The target was a CENP-V/GFA domain-containing protein from Venturiales.

Target sequence: MPESKTYTGGCHCGANKFSIPISPPLDSPEQNLMNCNCSICARNGYIFIFTSEDAFDWKSGGFSSMTEYKFKTGKFKHYFCPTCGTSVCVNAEGMGVGLNVRTIDDIDVGSLKITKTYDGKSI

Starting binder sequence: QYYSASEAYEIMFMLAMQFMALLEEPEPDEEKLRRALEIAEEYADIFERQGLSRIASRLRRLVAEVYEALRQ

Computed backbone of the complex, before any changes:
Amino acid sequence: MPESKTYTGGCHCGANKFSIPISPPLDSPEQNLMNCNCSICARNGYIFIFTSEDAFDWKSGGFSSMTEYKFKTGKFKHYFCPTCGTSVCVNAEGMGVGLNVRTIDDIDVGSLKITKTYDGKSI
Amino acid sequence: QYYSASEAYEIMFMLAMQFMALLEEPEPDEEKLRRALEIAEEYADIFERQGLSRIASRLRRLVAEVYEALRQ
């Protein structure tokens, strides 16, 4: 079975903090992270790992405590902390959550393997 | 072929994005939409056989929602 590692993360000010299992671990050679070239993803520097809403174990705040910005069809919701502005995730209303790995604690983002680019600009 | 839960959510997320983009066009491309629906149903079958039944069920619900949107 794939290895799993539990990470903590959240917005800079701490109002929205979570714990989440990720499999394989973020620094595993088998992990393939994704970015998206659409304007909102580019502006926020999103690097995505995909999960579900119920995988989050919120230690403070959560989806109801963050500001929601609907884009495209309104089915995709960018969540950010209203206090510090940290861009946490994009939620597709039950169809998956793209978590911004930049919000995960104690990782070397520059060493992560981004092997996929979604072309959101041409949609 | 084996998909992790993360990969399955990625696929479902991307399919949802594709459906929304296609349905928002003034004149939806029926061929692209049909192909995306076929692909989504194939993934739902794969996920179910692999034991990702909750994800498969959510993906099938997405397909049903697209069909419902087409009728309205």
């Amino acid at each position: 079975m794939p290895e799993s590692k539990t990470y903590t993360g959240g917005c800079h000010c701490g109002a929205n903090k979570f714990s989440i299992p990720i499999s394989p671990p973020l620094d595993s050679p088998e992990q393939n992270l994704m970015n998206c070239n659409c304007s909102i993803c580019a502006r926020n520097g999103y690097i995505f790992i995909f999960t579900s809403e119920d995988a989050f174990d919120w230690k403070s705040g959560g989806f109801s405590s963050m500001t929601e910005y609907k884009f495209k069809t309104g089915k995709f919701k960018h969540y950010f902390c209203p206090t510090c502005g940290t861009s946490v995730c994009v939620n597709a209303e039950g169809m998956g959550v793209g978590l911004n790995v930049r919000t995960i604690d104690d990782i070397d983002v520059g060493s992560l393997k981004i092997t996929k680019t979604y072309d959101g600009k041409s949609i | 072929q084996y998909y992790s839960a993360s990969e399955a959510y990625e696929i479902m997320f991307m399919l949802a994005m594709q459906f929304m983009a296609l349905l928002e066009e003034p004149e939806p491309d029926e061929e692209k939409l049909r192909r995306a629906l076929e692909i989504a149903e194939e993934y739902a079958d794969i996920f179910e056989r692999q034991g990702l039944s909750r994800i498969a069920s959510r993906l099938r619900r997405l397909v049903a929602e697209v069909y419902e949107a087409l009728r309205q």

All structures and outcomes below were computed, not measured, and real binding may differ.

## Step 1: M20Y

The predicted outcome of M20Y for engagement of the target was an improvement. In the binder's first helix, M20 had lain against target loop residues T73, K75 and F76, whereas Y20 rested on K75. An aromatic ring may suit the aliphatic stretch of lysine, although the contacts alone did not explain the gain. The edit was carried forward.

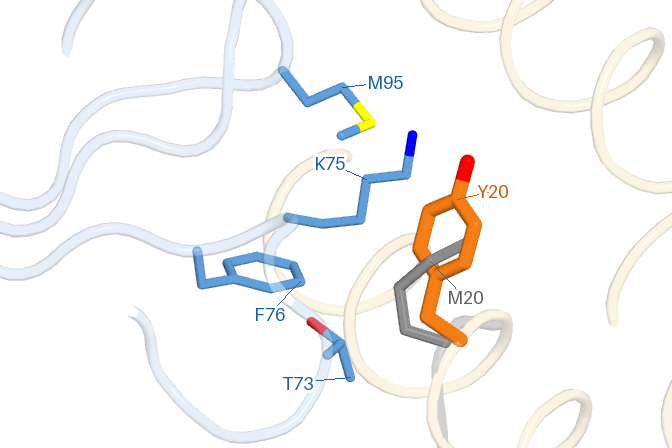
M20Y beside target T73, K75, F76 and M95, with the old side chain gray, the new one orange and target residues blue. Dashes in these pictures mark polar contacts in a single prediction; the description keeps to bonds found in a majority of the models.

## Step 2: S6Y/E24T

Variant S6Y/E24T was predicted to be affinity-lowering. Early in the first helix, S6 had hydrogen-bonded to the backbone of target F50. Y6 bonded instead to the backbone of target P21 and lay against P21, I22, S23 and T51. T24, like E24, touched target T73, while binder E10 lost its packing against target K116. Neither edit could be blamed individually, and both were dropped.

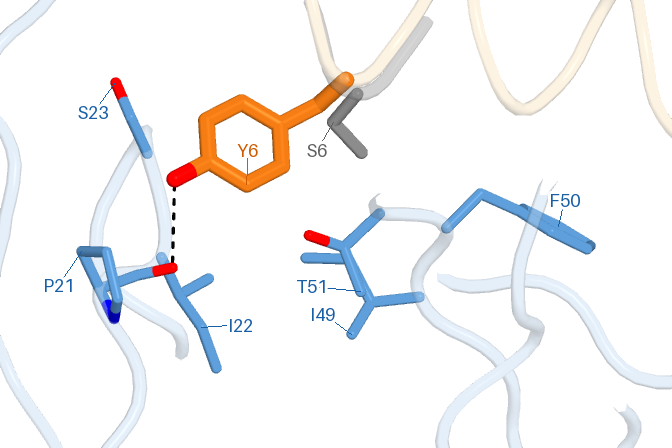
S6Y near target P21, I22, S23, F50 and T51.

## Step 3: M12F/E24Y

The next pair was M12F/E24Y. It was predicted to hurt binding severely. Binder M12 had contacted target M95, and binder E24 target T73, but with aromatic rings at both positions the binder could not be placed reliably. Added bulk was a possible cause, though this step could not show at which position.

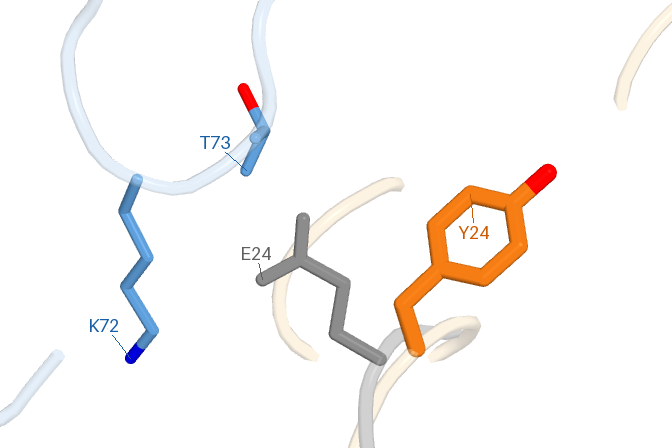
E24Y near target K72 and T73, with the variant laid onto the earlier design's pose.

## Step 4: E24D

E24D was expected to leave the complex about as stable as that of the best design so far. The shorter aspartate kept the negative charge but no longer reached target T73 consistently, suggesting that this contact at the end of the first helix contributed little. E24 was retained.

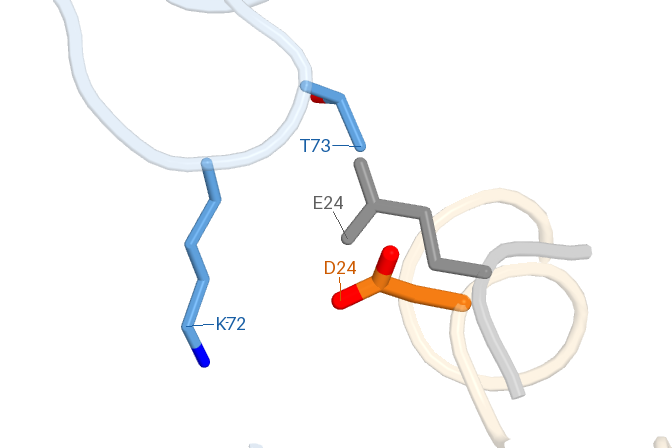
E24D near target K72 and T73.

## Step 5: M12I

For M12I, the predicted outcome was a loss of engagement. I12 met target M95 just as M12 had, so the contacts offered no explanation. Isoleucine branches close to the backbone and may have fitted less comfortably than flexible methionine. The edit was discarded.

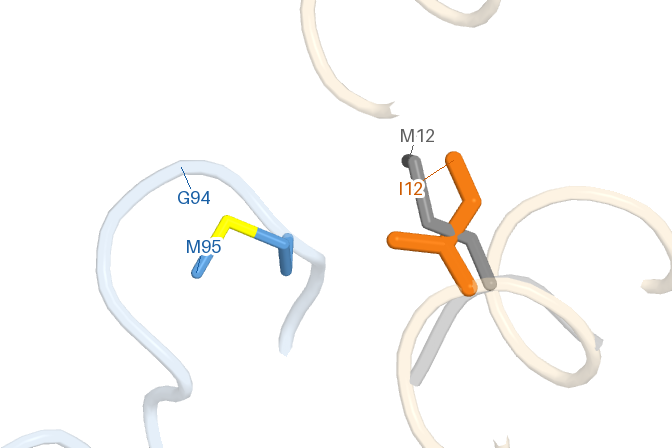
M12I beside target G94 and M95.

## Step 6: M12F

Variant M12F was classed by prediction as strongly affinity-lowering. The contact of binder M12 with target M95 gave way to a complex with no dependable arrangement. This edit alone could therefore account for the result of step 3. Together with M12I, it suggested that shape mattered here as well as hydrophobicity.

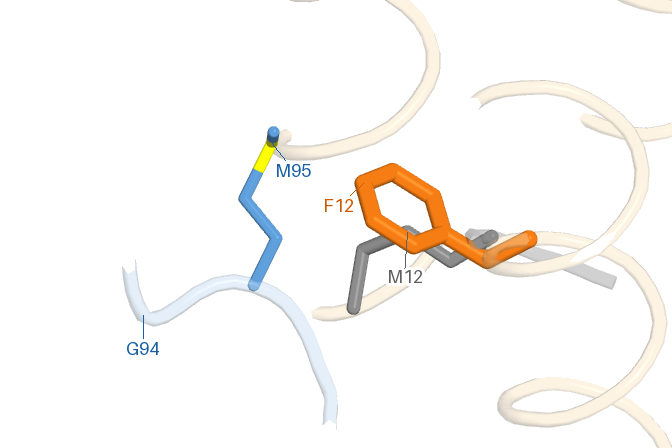
M12F near target G94 and M95.

## Step 7: E24L

E24L came next. It made no appreciable difference to predicted binding. Leucine touched target T73 as glutamate had, so exchanging an acid for a hydrophobic side chain seemed to matter little here. The best design so far was unchanged.

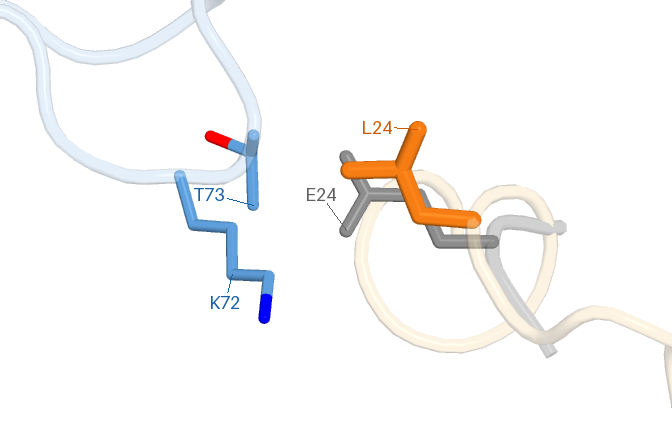
E24L beside target K72 and T73.

## Step 8: R54P

R54P was expected to leave the strength of the complex essentially unchanged. R54, in the binder's third helix, had formed a salt bridge with target D54, whereas proline made no lasting contact. The ion pair appeared dispensable, perhaps because water competes well for charges at the edge of an interface. The edit was not adopted.

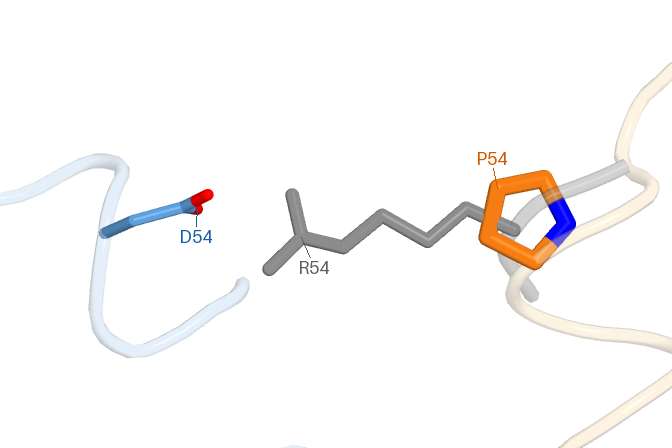
Binder edit R54P near target D54.

## Step 9: M12Y/E24D

The computed outcome of M12Y/E24D for engagement was a large loss. The variant had no reliable binding mode in which to compare the former contacts with target M95 and T73. Because E24D alone had been neutral, M12Y was the likely cause, consistent with poor tolerance of a ring at binder position 12.

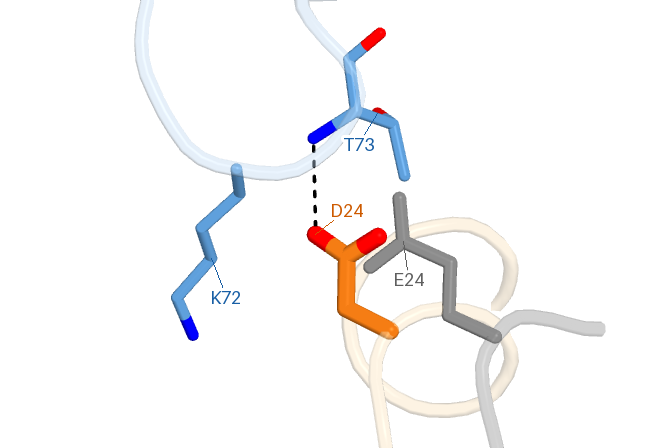
E24D near target K72 and T73.

## Step 10: E24S

Variant E24S was predicted to be affinity-preserving. Serine only grazed target T73, against which glutamate had packed. Like aspartate and leucine, it indicated that binder position 24 was permissive, but it offered no advantage and was not kept.

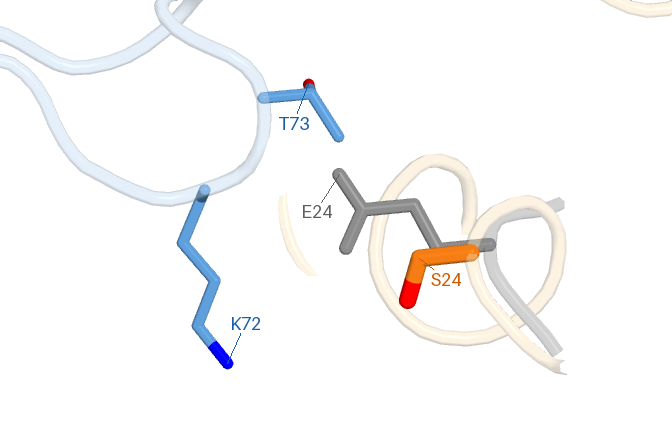
E24S near target K72 and T73.

## Step 11: Y9H

This step examined Y9H. It hurt modelled binding greatly. In the first helix, Y9 had spanned target T51, S52, M95 and G96. H9 kept T51 and S52 and touched F50, but lost M95 and G96. The smaller, more polar ring was probably unable to bridge the two target strands, and tyrosine stayed.

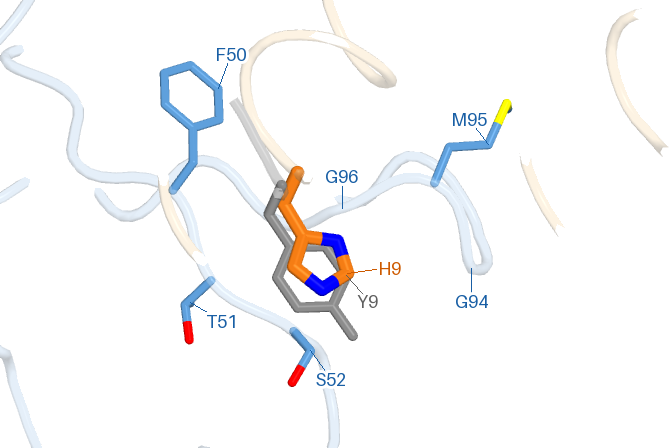
Y9H among target F50, T51, S52, M95 and G96.

## Step 12: A16E

A16E was expected to weaken the complex substantially. Midway along the first helix, E16 met the same target residues as A16, F76 and M95, and binder M17 gained a contact with target I123. The likely penalty came from pressing a larger, charged group against nonpolar side chains that could not replace its surrounding water. The edit was rejected.

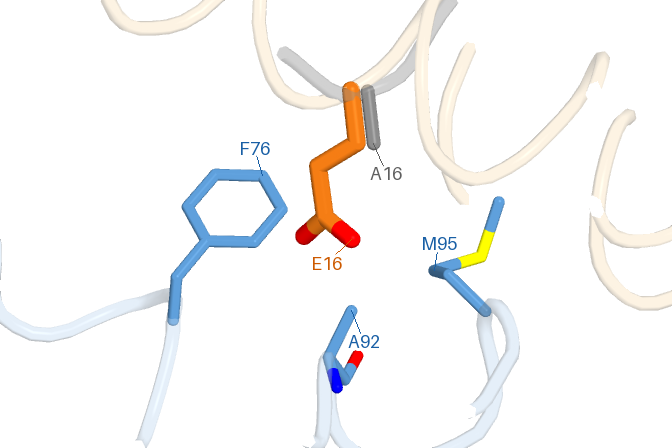
A16E beside target F76, A92 and M95.

## Step 13: E10R/M14L

For E10R/M14L, the predicted outcome was improved engagement. These positions lay a turn apart in the first helix. R10 kept the packing of E10 against target M34, F50 and K116, but replaced the salt bridge to K116 with a close approach of like charges. L14 retained target M34 and Y118 while losing F50, and binder E7 gained a hydrogen bond to target N32. That bond may have helped, but the contacts gave no clear explanation, and neither edit could be credited alone. Both were carried forward.

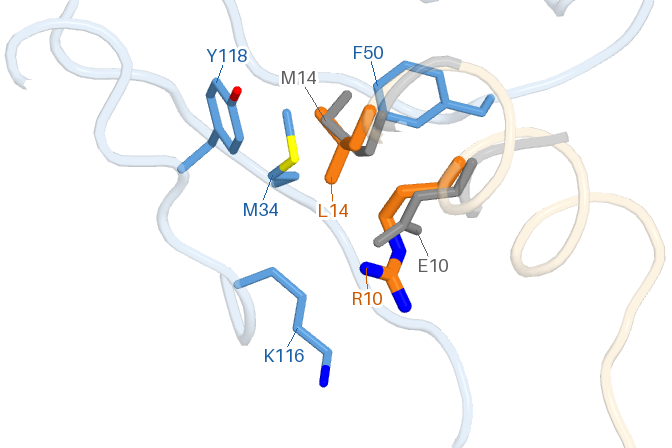
E10R/M14L near target M34, F50, K116 and Y118.

## Step 14: Y9R

Variant Y9R was classed as strongly affinity-lowering in the prediction. Y9 had been lying against target F50, T51, S52 and G96, whereas with arginine no trustworthy placement emerged. As with histidine, the result suggested that this surface needed a broad, largely nonpolar ring. Y9 was kept.

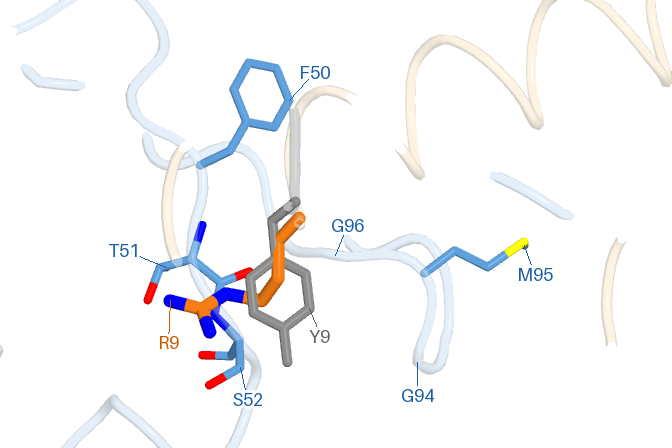
Y9R near target F50, T51, S52 and G96, with the variant laid onto the earlier design's pose.

## Step 15: S6T/F13P

The next pair was S6T/F13P. It hurt predicted binding. The binder adopted a different pose, in which neither new residue held a stable contact. Gone were the bond from S6 to the backbone of target F50 and the packing of F13 against target F50, F76, V90, A92 and G96. Proline removes the ring and tends to disrupt helices, making F13P a plausible cause, but the edits were not separated. Both were dropped.

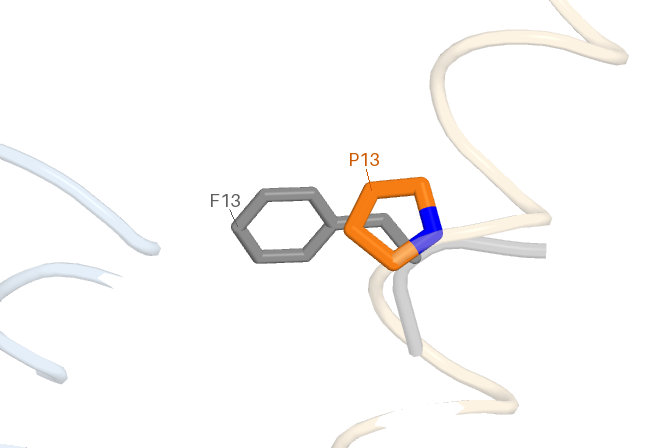
F13P, with the old binder laid onto the new pose and no target residue close enough to be drawn.

## Step 16: S6Q

S6Q was expected to strengthen the complex. The longer side chain exchanged serine's bond to the backbone of target F50 for hydrogen bonds to the backbones of target P21 and S23. Binder R10 now bonded to the backbone of target N32 and left M34, while binder E7 lost its bond to N32. Binder Y9 traded target F50 for M95, and binder F13 added target V97. Glutamine's amide, which can both donate and accept hydrogen bonds, probably suited this stretch of backbone. The edit was carried forward.

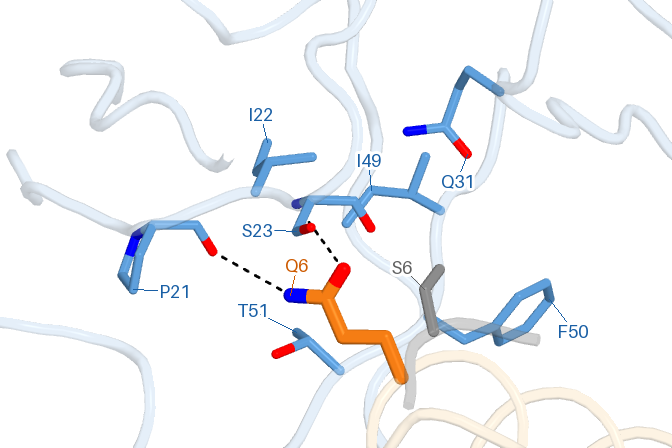
S6Q near target P21, I22, S23, F50 and T51.

## Step 17: R10V

The predicted outcome of R10V for engagement was a large loss. R10 had bonded to the backbone of target N32 and lain against F50, whereas valine only brushed target F48 and F50. The pose shifted, costing binder Q6 its bonds to target P21 and S23 and binder Y9 its contact with target T51. New contacts, from binder F13 to target G98 and from binder Q18 to target Y118 and I123, did not compensate. Since glutamate had also been accommodated, position 10 seemed to need a long, polar side chain. R10 was retained.

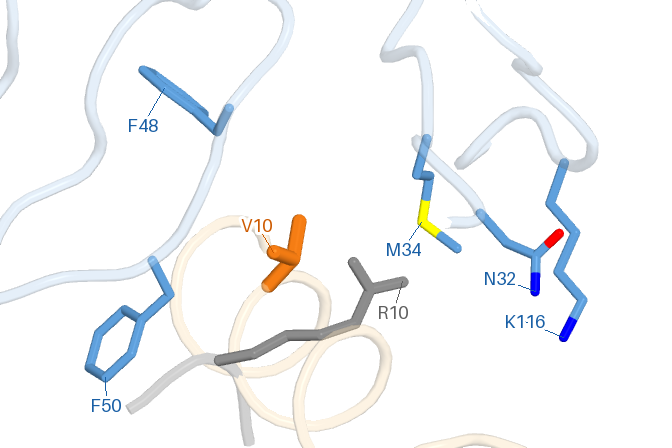
R10V near target N32, M34, F48, F50 and K116.

## Final design and target preferences

The best design overall came from step 16 and carried S6Q/E10R/M14L/M20Y. It was predicted to bind far better than the starting design, with a confidently modelled interface.

Final binder sequence: QYYSAQEAYRIMFLLAMQFYALLEEPEPDEEKLRRALEIAEEYADIFERQGLSRIASRLRRLVAEVYEALRQ

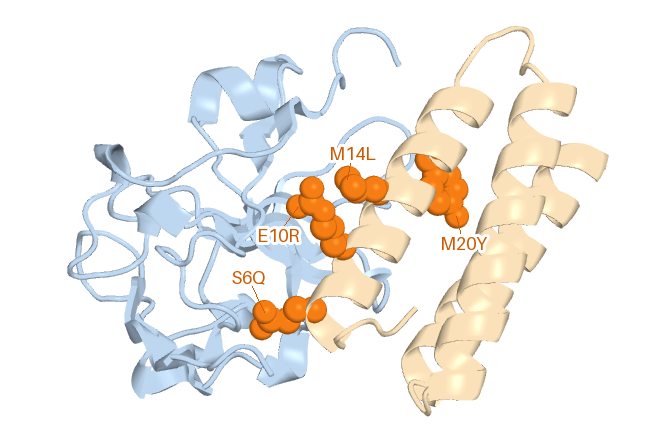
The final complex, with the target pale blue, the binder pale orange and side chains that differ from the start shown as orange spheres.

The predictions favored a binder whose first helix presented a nonpolar face to the target. At its center, F13 lay against target F50, F76, V90, A92, G96 and V97. Around target M95, the preferred binder residues were a broad aromatic Y9, a flexible M12 and a small A16. Binder L14 and M17 covered target M34, Y118 and F76, although leucine was only tested alongside E10R and position 17 was never varied.

Flanking this core, the predictions favored long polar side chains able to reach the target backbone, Q6 to P21 and S23 and R10 to N32, together with an aromatic Y20 against target K75 and F76. Binder positions 24 and 54 tolerated substitution when tested, even though they formed salt bridges with target K72 and D54 in the final model. The changes to avoid were histidine or arginine at binder position 9, valine at 10, branched or aromatic residues at 12, glutamate at 16 and, probably, proline at 13.